# Designing a helical minibinder against a putative pre-16S rRNA nuclease

The target is a putative pre-16S rRNA nuclease from Actinomycetota, and the sequence used here may represent one domain of it. Its binding site combines helices, short stretches of strand and neighbouring loops, with hydrophobic side chains bordered by charged ones.

Target sequence: MRPGVRVGVDVGKARIGVSRSDPDGMLALPVETVARADDGSDIARIQALVTEFGAVEAIVGLPLSLSGVHTLSTDDAVGFAERLAEAIGIPVRLVDERLSTVTAQSALRASGRTTRNSRSVVDQAAATVILQHALDAERASGNPPGTLAT

Starting binder sequence: NDDDDDDEEVRFLIAELEDIIRRAIRELDEVLRSGGSPRNREYIRELILMIILLQELIDELQQ

Predicted starting complex, target first:
């Protein structure tokens, strides 16, 4: 397991859930929800959090259909991850949300079925779970999870 | 329908967060048995804060 704090990112249309790990990459915990913005204030807020925590890598959830087909949500998350990677100066990895043993929930997100609950806690919970699954995958495989956003 | 899908996602998230809490509690128990070094005291404090934050998140999801 590589050392350092990771930041987890759940990219939604209106809101972005943010999570982080402990410095040893064992456990994920919630941080905050960031409003999605066209002016770059969303990425700037995540950059500030990355600096505050001294994070060494960011993990962005990649919503795929059950069959692994890219959707509009997939393209949006990839584009966000690429812009984030340009801004924060640390590696950004796209992690397949189907890495969990609960692929049905990943498929609901990929199909565009999102919670109607507007509470920011759902976004933070999703970001925490995404990050925890990525930490577990790296610990089990001995390799960094997912793929670099470039 | 949409309400049913939302309830399923929330239940899934709660279950996953509860698992993280159980893992944190097990880690806390192990560290408490290993003694009171300054590093262990800082780590214990961090684990307790993580458990509190995760429980608060679960409580909010249940409302």
């Amino acid at each position: 397991m590589r050392p350092g704090v990771r930041v987890g990112v759940d990219v939604g249309k209106a809101r972005i859930g943010v999570s982080r790990s402990d410095p040893d990459g064992m456990l994920a915990l919630p941080v905050e929800t960031v409003a999605r913005a066209d002016d770059g204030s969303d990425i700037a807020r995540i950059q500030a959090l990355v600096t505050e925590f001294g994070a060494v890598e960011a993990i962005v959830g990649l919503p795929l259909s059950l069959s692994g087909v890219h959707t509009l949500s997939t393209d949006d998350a990839v584009g966000f991850a690429e812009r984030l990677a340009e801004a924060i100066g640390i590696p950004v990895r796209l992690v397949d949300e189907r890495l969990s043993t609960v692929t049905a929930q990943s498929a609901l997100r990929a199909s565009g079925r999102t919670t109607r609950n507007s509470r920011s806690v759902v976004d933070q919970a999703a970001a925490t779970v995404i990050l925890q699954h990525a930490l577990d995958a790296e610990r089990a495989s001995g390799n960094p999870p997912g793929t670099l956003a470039t | 329908n949409d309400d049913d899908d939302d309830d399923e996602e929330v239940r899934f998230l709660i279950a996953e967060l509860e698992d993280i809490i159980r893992r944190a509690i097990r880690e806390l128990d192990e560290v408490l048995r290993s003694g009171g070094s300054p590093r262990n005291r800082e780590y214990i404090r961090e684990l307790i804060l993580m458990i509190i934050l995760l429980q608060e998140l679960i409580d909010e999801l249940q409302q």

The binder has 63 residues and meets the site with two helices. All structures and outcomes here come from computational models of the complex, not from experiment. Each candidate carries one substitution and is compared with the reference, meaning the best design so far, which is initially the starting binder.

## Hydrophobic contacts of the two helices

Change phenylalanine 12 to histidine in helix 1, and the predicted result is a weaker binder. Phe12 rests against the target's Val102, whereas His12 finds no lasting contact. A smaller, more polar ring is probably a poorer partner for valine. The reference keeps Phe12.

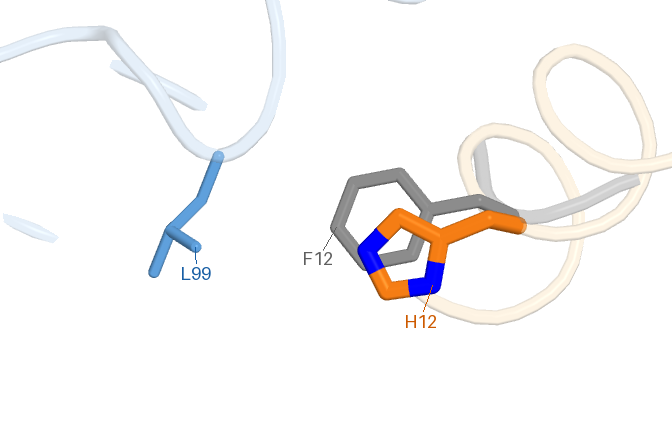
Phenylalanine 12 to histidine near target Leu99, with the old binder overlaid on the new pose, the old side chain in gray, the new one in orange and target residues in blue. The close-ups each come from a single predicted structure, whose polar contacts are dashed; the discussion ignores those that don't recur across predictions.

With methionine 50 changed to isoleucine in helix 2, predicted binding far surpasses that of the reference. Both side chains lie against the target's Leu27 and Leu29, so the partners alone do not explain the gain. The stiffer, branched isoleucine may fit these leucines more snugly. Elsewhere, binder Ile20 reaches target Leu27 and binder Glu46 pairs with target Arg20, while the binder's Glu9 and Glu27 lose their contacts with Arg109 and Met26, respectively. The Ile50 candidate becomes the reference.

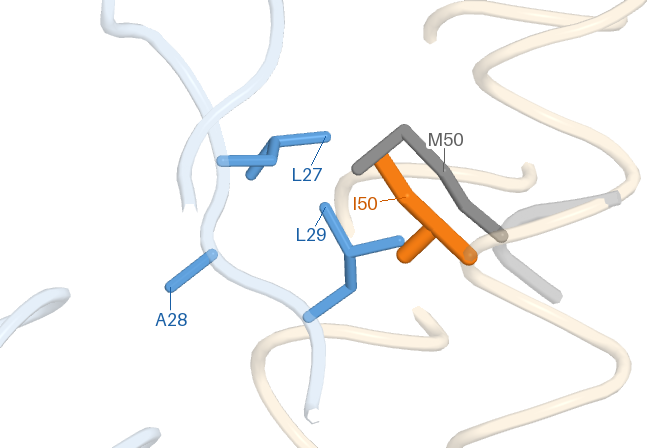
Methionine 50 to isoleucine, with target Leu27, Ala28 and Leu29.

## The polar borders of the site

The candidate with glutamate 9 changed to arginine is predicted to be comparable to the reference. In the reference, Glu9 of helix 1 forms a salt bridge with the target's Arg116, while Arg9 has no stable partner. That even a charge reversal is tolerated suggests this bridge contributes little. The substitution is not retained.

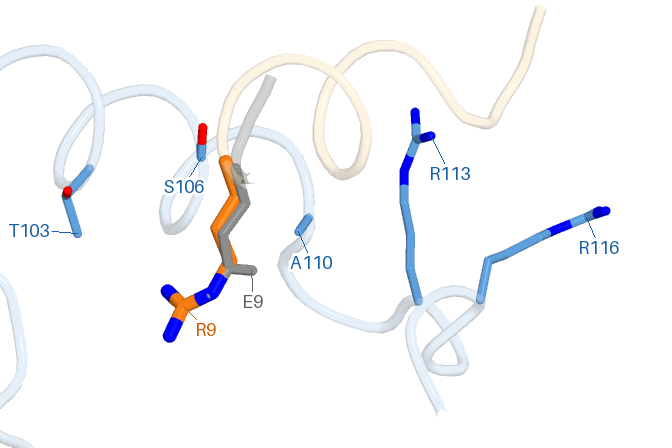
Glutamate 9 to arginine, with target Ser106, Arg113 and Arg116 among the residues shown.

Changing arginine 23 to glutamate, farther along helix 1, yields a much looser binder in the model. Arg23 forms a salt bridge with the target's Asp136 while lying near the like-charged Arg139. Glu23 reverses the arrangement, pairing with Arg139 but approaching Asp136. The binder's Ile20, Glu46 and Leu49 also lose contacts. The two pairings are evidently not interchangeable, perhaps because the bridge to Asp136 seats the helix better. Arg23 stays.

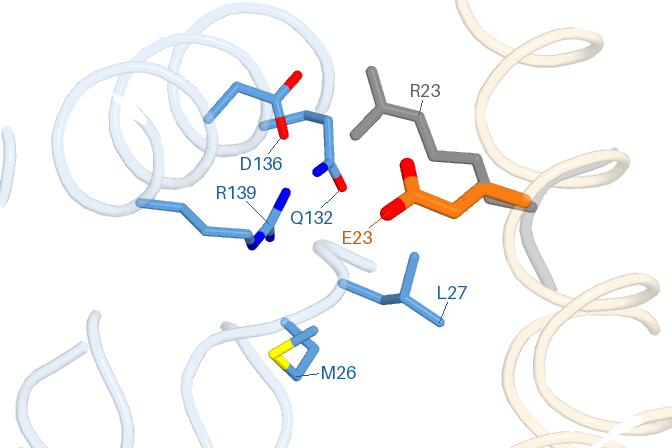
Arginine 23 to glutamate, with target Leu27, Gln132, Asp136 and Arg139 among the residues shown.

Replace aspartate 5 with threonine, and the binder is expected to perform like the reference. Neither side chain at this position near the start of helix 1 engages the target consistently, which probably explains the indifference. The reference is unchanged.

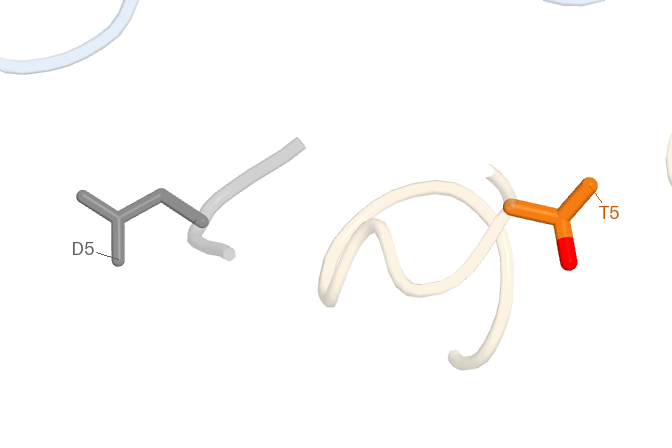
Aspartate 5 to threonine, with the old binder overlaid on the new pose and no target residue near enough to be drawn.

With tyrosine 43 changed to arginine in helix 2, computed binding exceeds that of the reference. Tyr43 only grazes the target's Asp22, whereas the long, positively charged Arg43 forms a salt bridge with it, a likely source of the gain. Binder Glu9 also regains its bridge to target Arg109, although the binder's Ile20, Glu46 and Leu49 give up contacts with Leu27, Arg20 and Leu29, respectively. This candidate, carrying Ile50 and Arg43, becomes the reference.

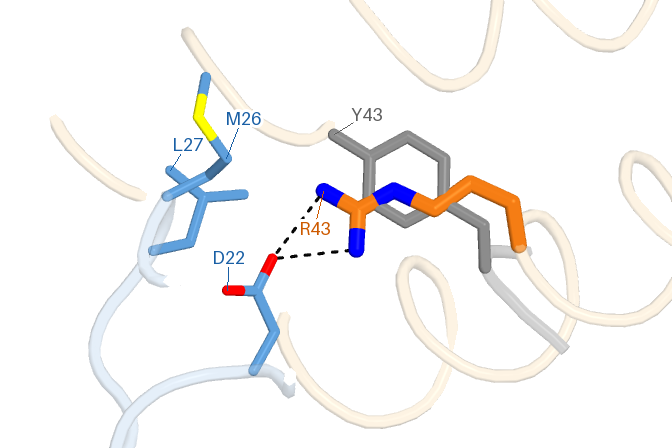
Tyrosine 43 to arginine, with target Asp22, Met26 and Leu27.

The candidate with aspartate 6 changed to glutamate is a predicted match for the reference. Asp6, in helix 1, hydrogen-bonds to the target's Thr115, including its backbone, and leans on Arg116. The longer Glu6 merely brushes Thr114. These bonds to a target loop therefore appear dispensable, although the reference retains Asp6.

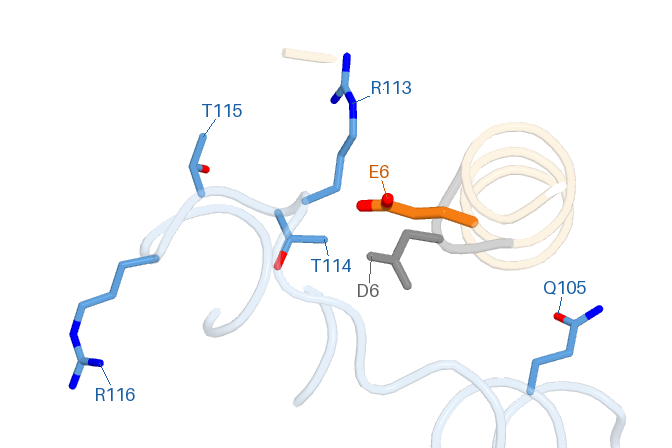
Aspartate 6 to glutamate, with the target loop residues Thr114, Thr115 and Arg116 among those shown.

## Helix 1 and the target's loops

Changing alanine 24 to valine yields a far weaker binder in the prediction. Ala24 makes only glancing contact with the target's Leu27, and Val24 packs against it. Binder Phe12 also reaches target Thr101, but binder Leu13 loses Val129 and binder Leu54 loses Pro30. The added bulk may shift both helices away from their partners, showing how a local gain in contact can be costly elsewhere. Ala24 stays.

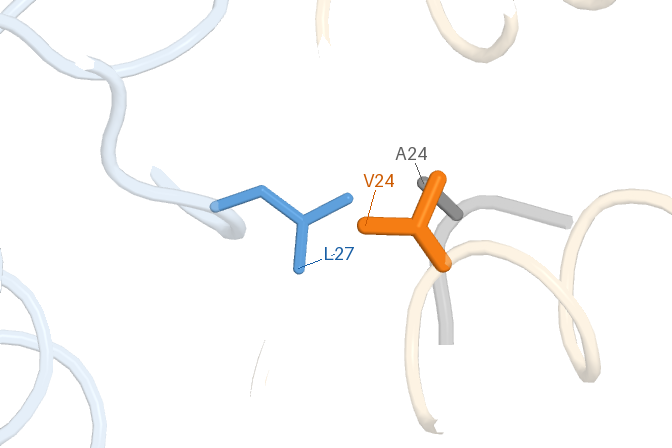
Alanine 24 to valine, with target Leu27.

Exchange aspartate 6 for threonine, and modelled binding ends up much like that of the reference. Thr6 rests on the target's Asn117 in place of the aspartate's contacts with Thr115 and Arg116. As with glutamate here, losing the hydrogen bonds has little apparent cost. The substitution is set aside.

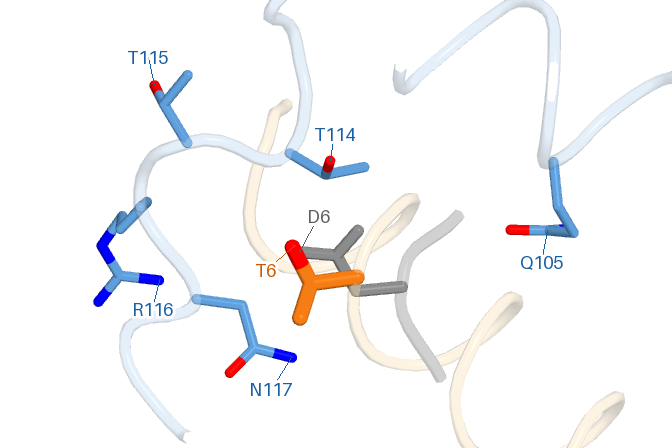
Aspartate 6 to threonine, with target Thr115, Arg116 and Asn117 among the residues shown.

With glutamate 27 changed to glutamine, predicted binding resembles that of the reference. Glu27 skims the target's Leu27, and Gln27 skims both Met26 and Leu27. Binder Phe12 and Ile20 pick up contacts with target Val129 and Leu27, respectively, without clear benefit. The charge at this marginal position seems unimportant, and the reference stands.

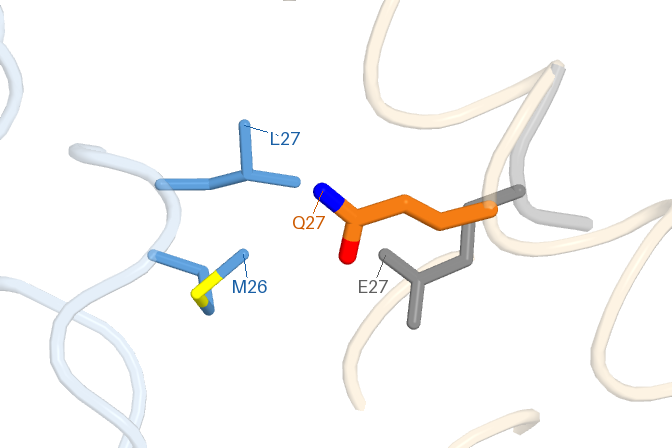
Glutamate 27 to glutamine, with target Met26 and Leu27.

The candidate with glutamate 27 changed to tyrosine is also computed to be on a par with the reference. The aromatic ring settles on the target's Met26 and Leu27, making fuller contact than glutamate does, while binder Arg43 switches its salt bridge from target Asp22 to Asp24. The extra packing may be too peripheral to matter. Glu27 is kept.

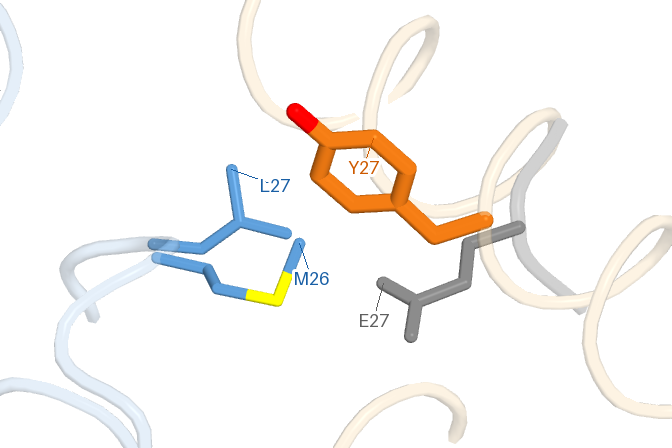
Glutamate 27 to tyrosine, with target Met26 and Leu27.

## Helix 2 at the centre of the site

Changing leucine 57 to tyrosine gives a binder predicted to hold the target far more loosely. Leu57 nestles among the target's Pro30, Val121, Gln124 and Ala125. Tyr57 adds a hydrogen bond to Gln124 but no longer packs on Ala125. In addition, binder Leu61 loses its backbone hydrogen bond with target Arg119, and binder Asp6 leaves Arg116. The long, rigid ring probably fits this pocket poorly, and the new bond does not compensate. Leu57 stays.

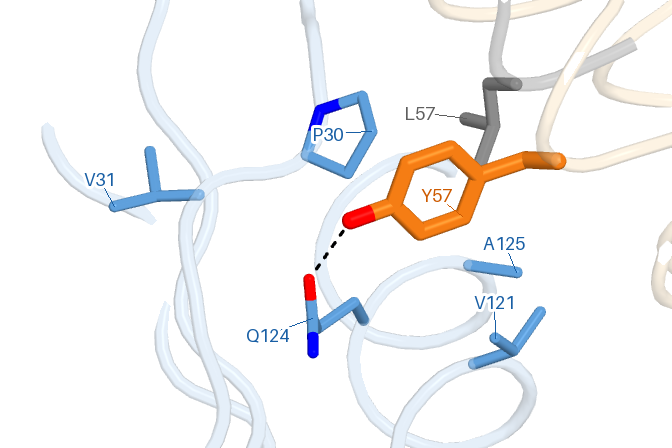
Leucine 57 to tyrosine, with target Pro30, Val31, Val121, Gln124 and Ala125.

## The terminal regions of the binder

Swap aspartate 7 for leucine in helix 1, and predicted binding remains level with the reference. Asp7 forms a salt bridge with the target's Arg116, whereas Leu7 has no persistent contact, and neighbouring Asp6 also slips off that arginine. Ion pairs exposed to water often contribute little, which may be the case here. The substitution is not adopted.

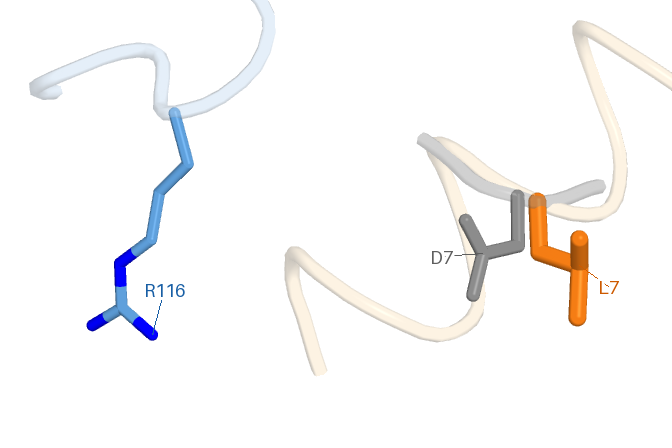
Aspartate 7 to leucine, with target Arg116.

With aspartate 7 changed to asparagine, expected binding again resembles that of the reference. Asparagine preserves the shape of aspartate but removes its charge, and the same contacts with target Arg116 disappear. Agreement between polar and hydrophobic replacements supports the inference that this bridge is minor. The reference keeps Asp7.

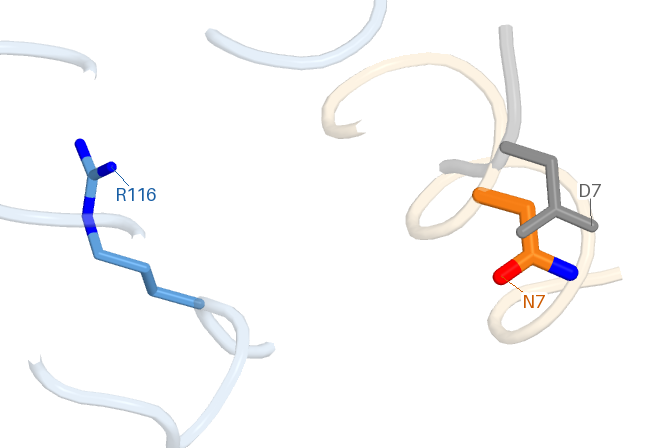
Aspartate 7 to asparagine, with target Arg116.

The candidate with glutamine 63 changed to arginine is predicted to be comparable to the reference. Both versions of this terminal residue only brush the target's Arg119, so the added positive charge probably meets little repulsion. Binder Asp6 again loses its packing on target Arg116. The reference is unchanged.

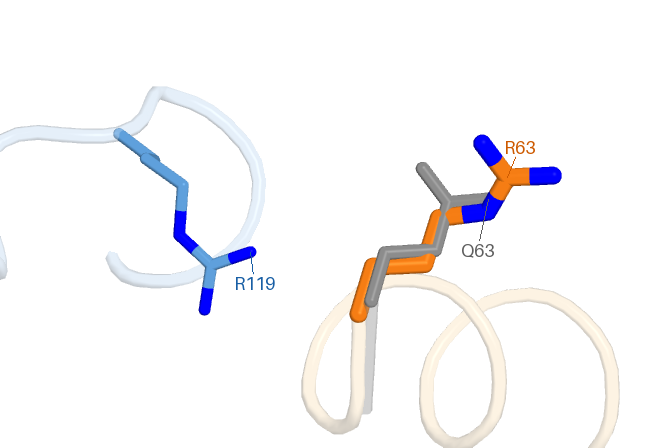
Glutamine 63 to arginine, with target Arg119.

Changing glutamate 9 to histidine yields a binder equivalent to the reference in the model. Glu9 now lies against the target's Gln105 and pairs with Arg109, while His9 packs on Val102. The binder shifts its pose, and its Asp6, Phe12 and Glu60 lose interactions with Arg116, Val102 and Arg119, respectively. The contacts do not make clear why this rearrangement costs so little. Glu9 is kept.

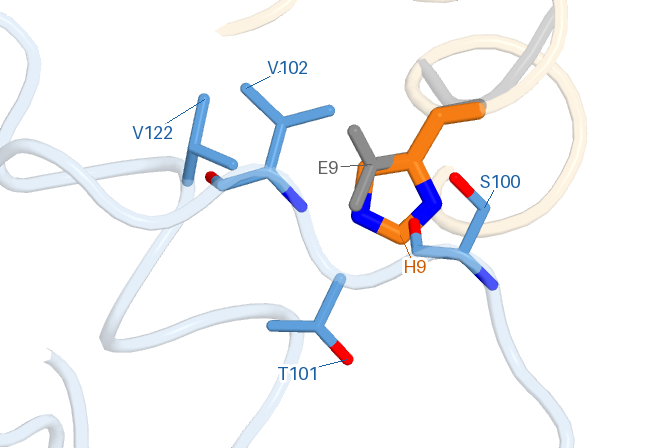
Glutamate 9 to histidine, with the old binder overlaid on the new pose and target Ser100, Thr101, Val102 and Val122 shown.

## The complete interface

The best design carries methionine 50 to isoleucine and tyrosine 43 to arginine. It is predicted to bind far better than the starting binder, and its interface is modelled with confidence.

Final binder sequence: NDDDDDDEEVRFLIAELEDIIRRAIRELDEVLRSGGSPRNRERIRELILIIILLQELIDELQQ

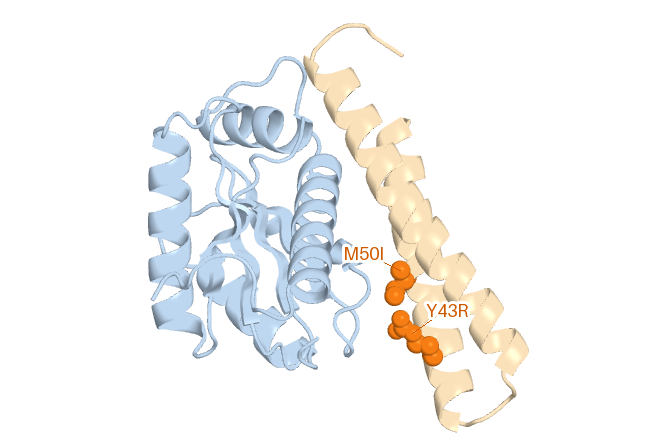
The final complex, with the target in pale blue, the binder in pale orange and the substituted side chains, Arg43 and Ile50, as orange spheres.

## What this target wants from a binder

The predictions favor closely fitted aliphatic side chains along helix 2. Isoleucine at position 50 suits the target's Leu27 and Leu29, and leucine at 57 suits the pocket formed by Pro30, Val121, Gln124 and Ala125. On helix 1, they favor phenylalanine at 12 against target Val102 and a small residue at 24. The binder's Leu13, Leu17, Ile20, Leu53, Leu54 and Leu61 complete the hydrophobic face, although their individual importance is untested.

Among the charged contacts, the models favor arginines at 23 and 43, facing the target's Asp136 and Asp22. Binder positions 5, 6, 7, 9, 27 and 63 each tolerate the replacements tried, even when a salt bridge or hydrogen bond is lost, but none of these brings a clear gain.

The changes to avoid, according to these predictions, are histidine at 12, a negative charge at 23 and added bulk at 24 or 57, even when the larger side chain makes a new contact.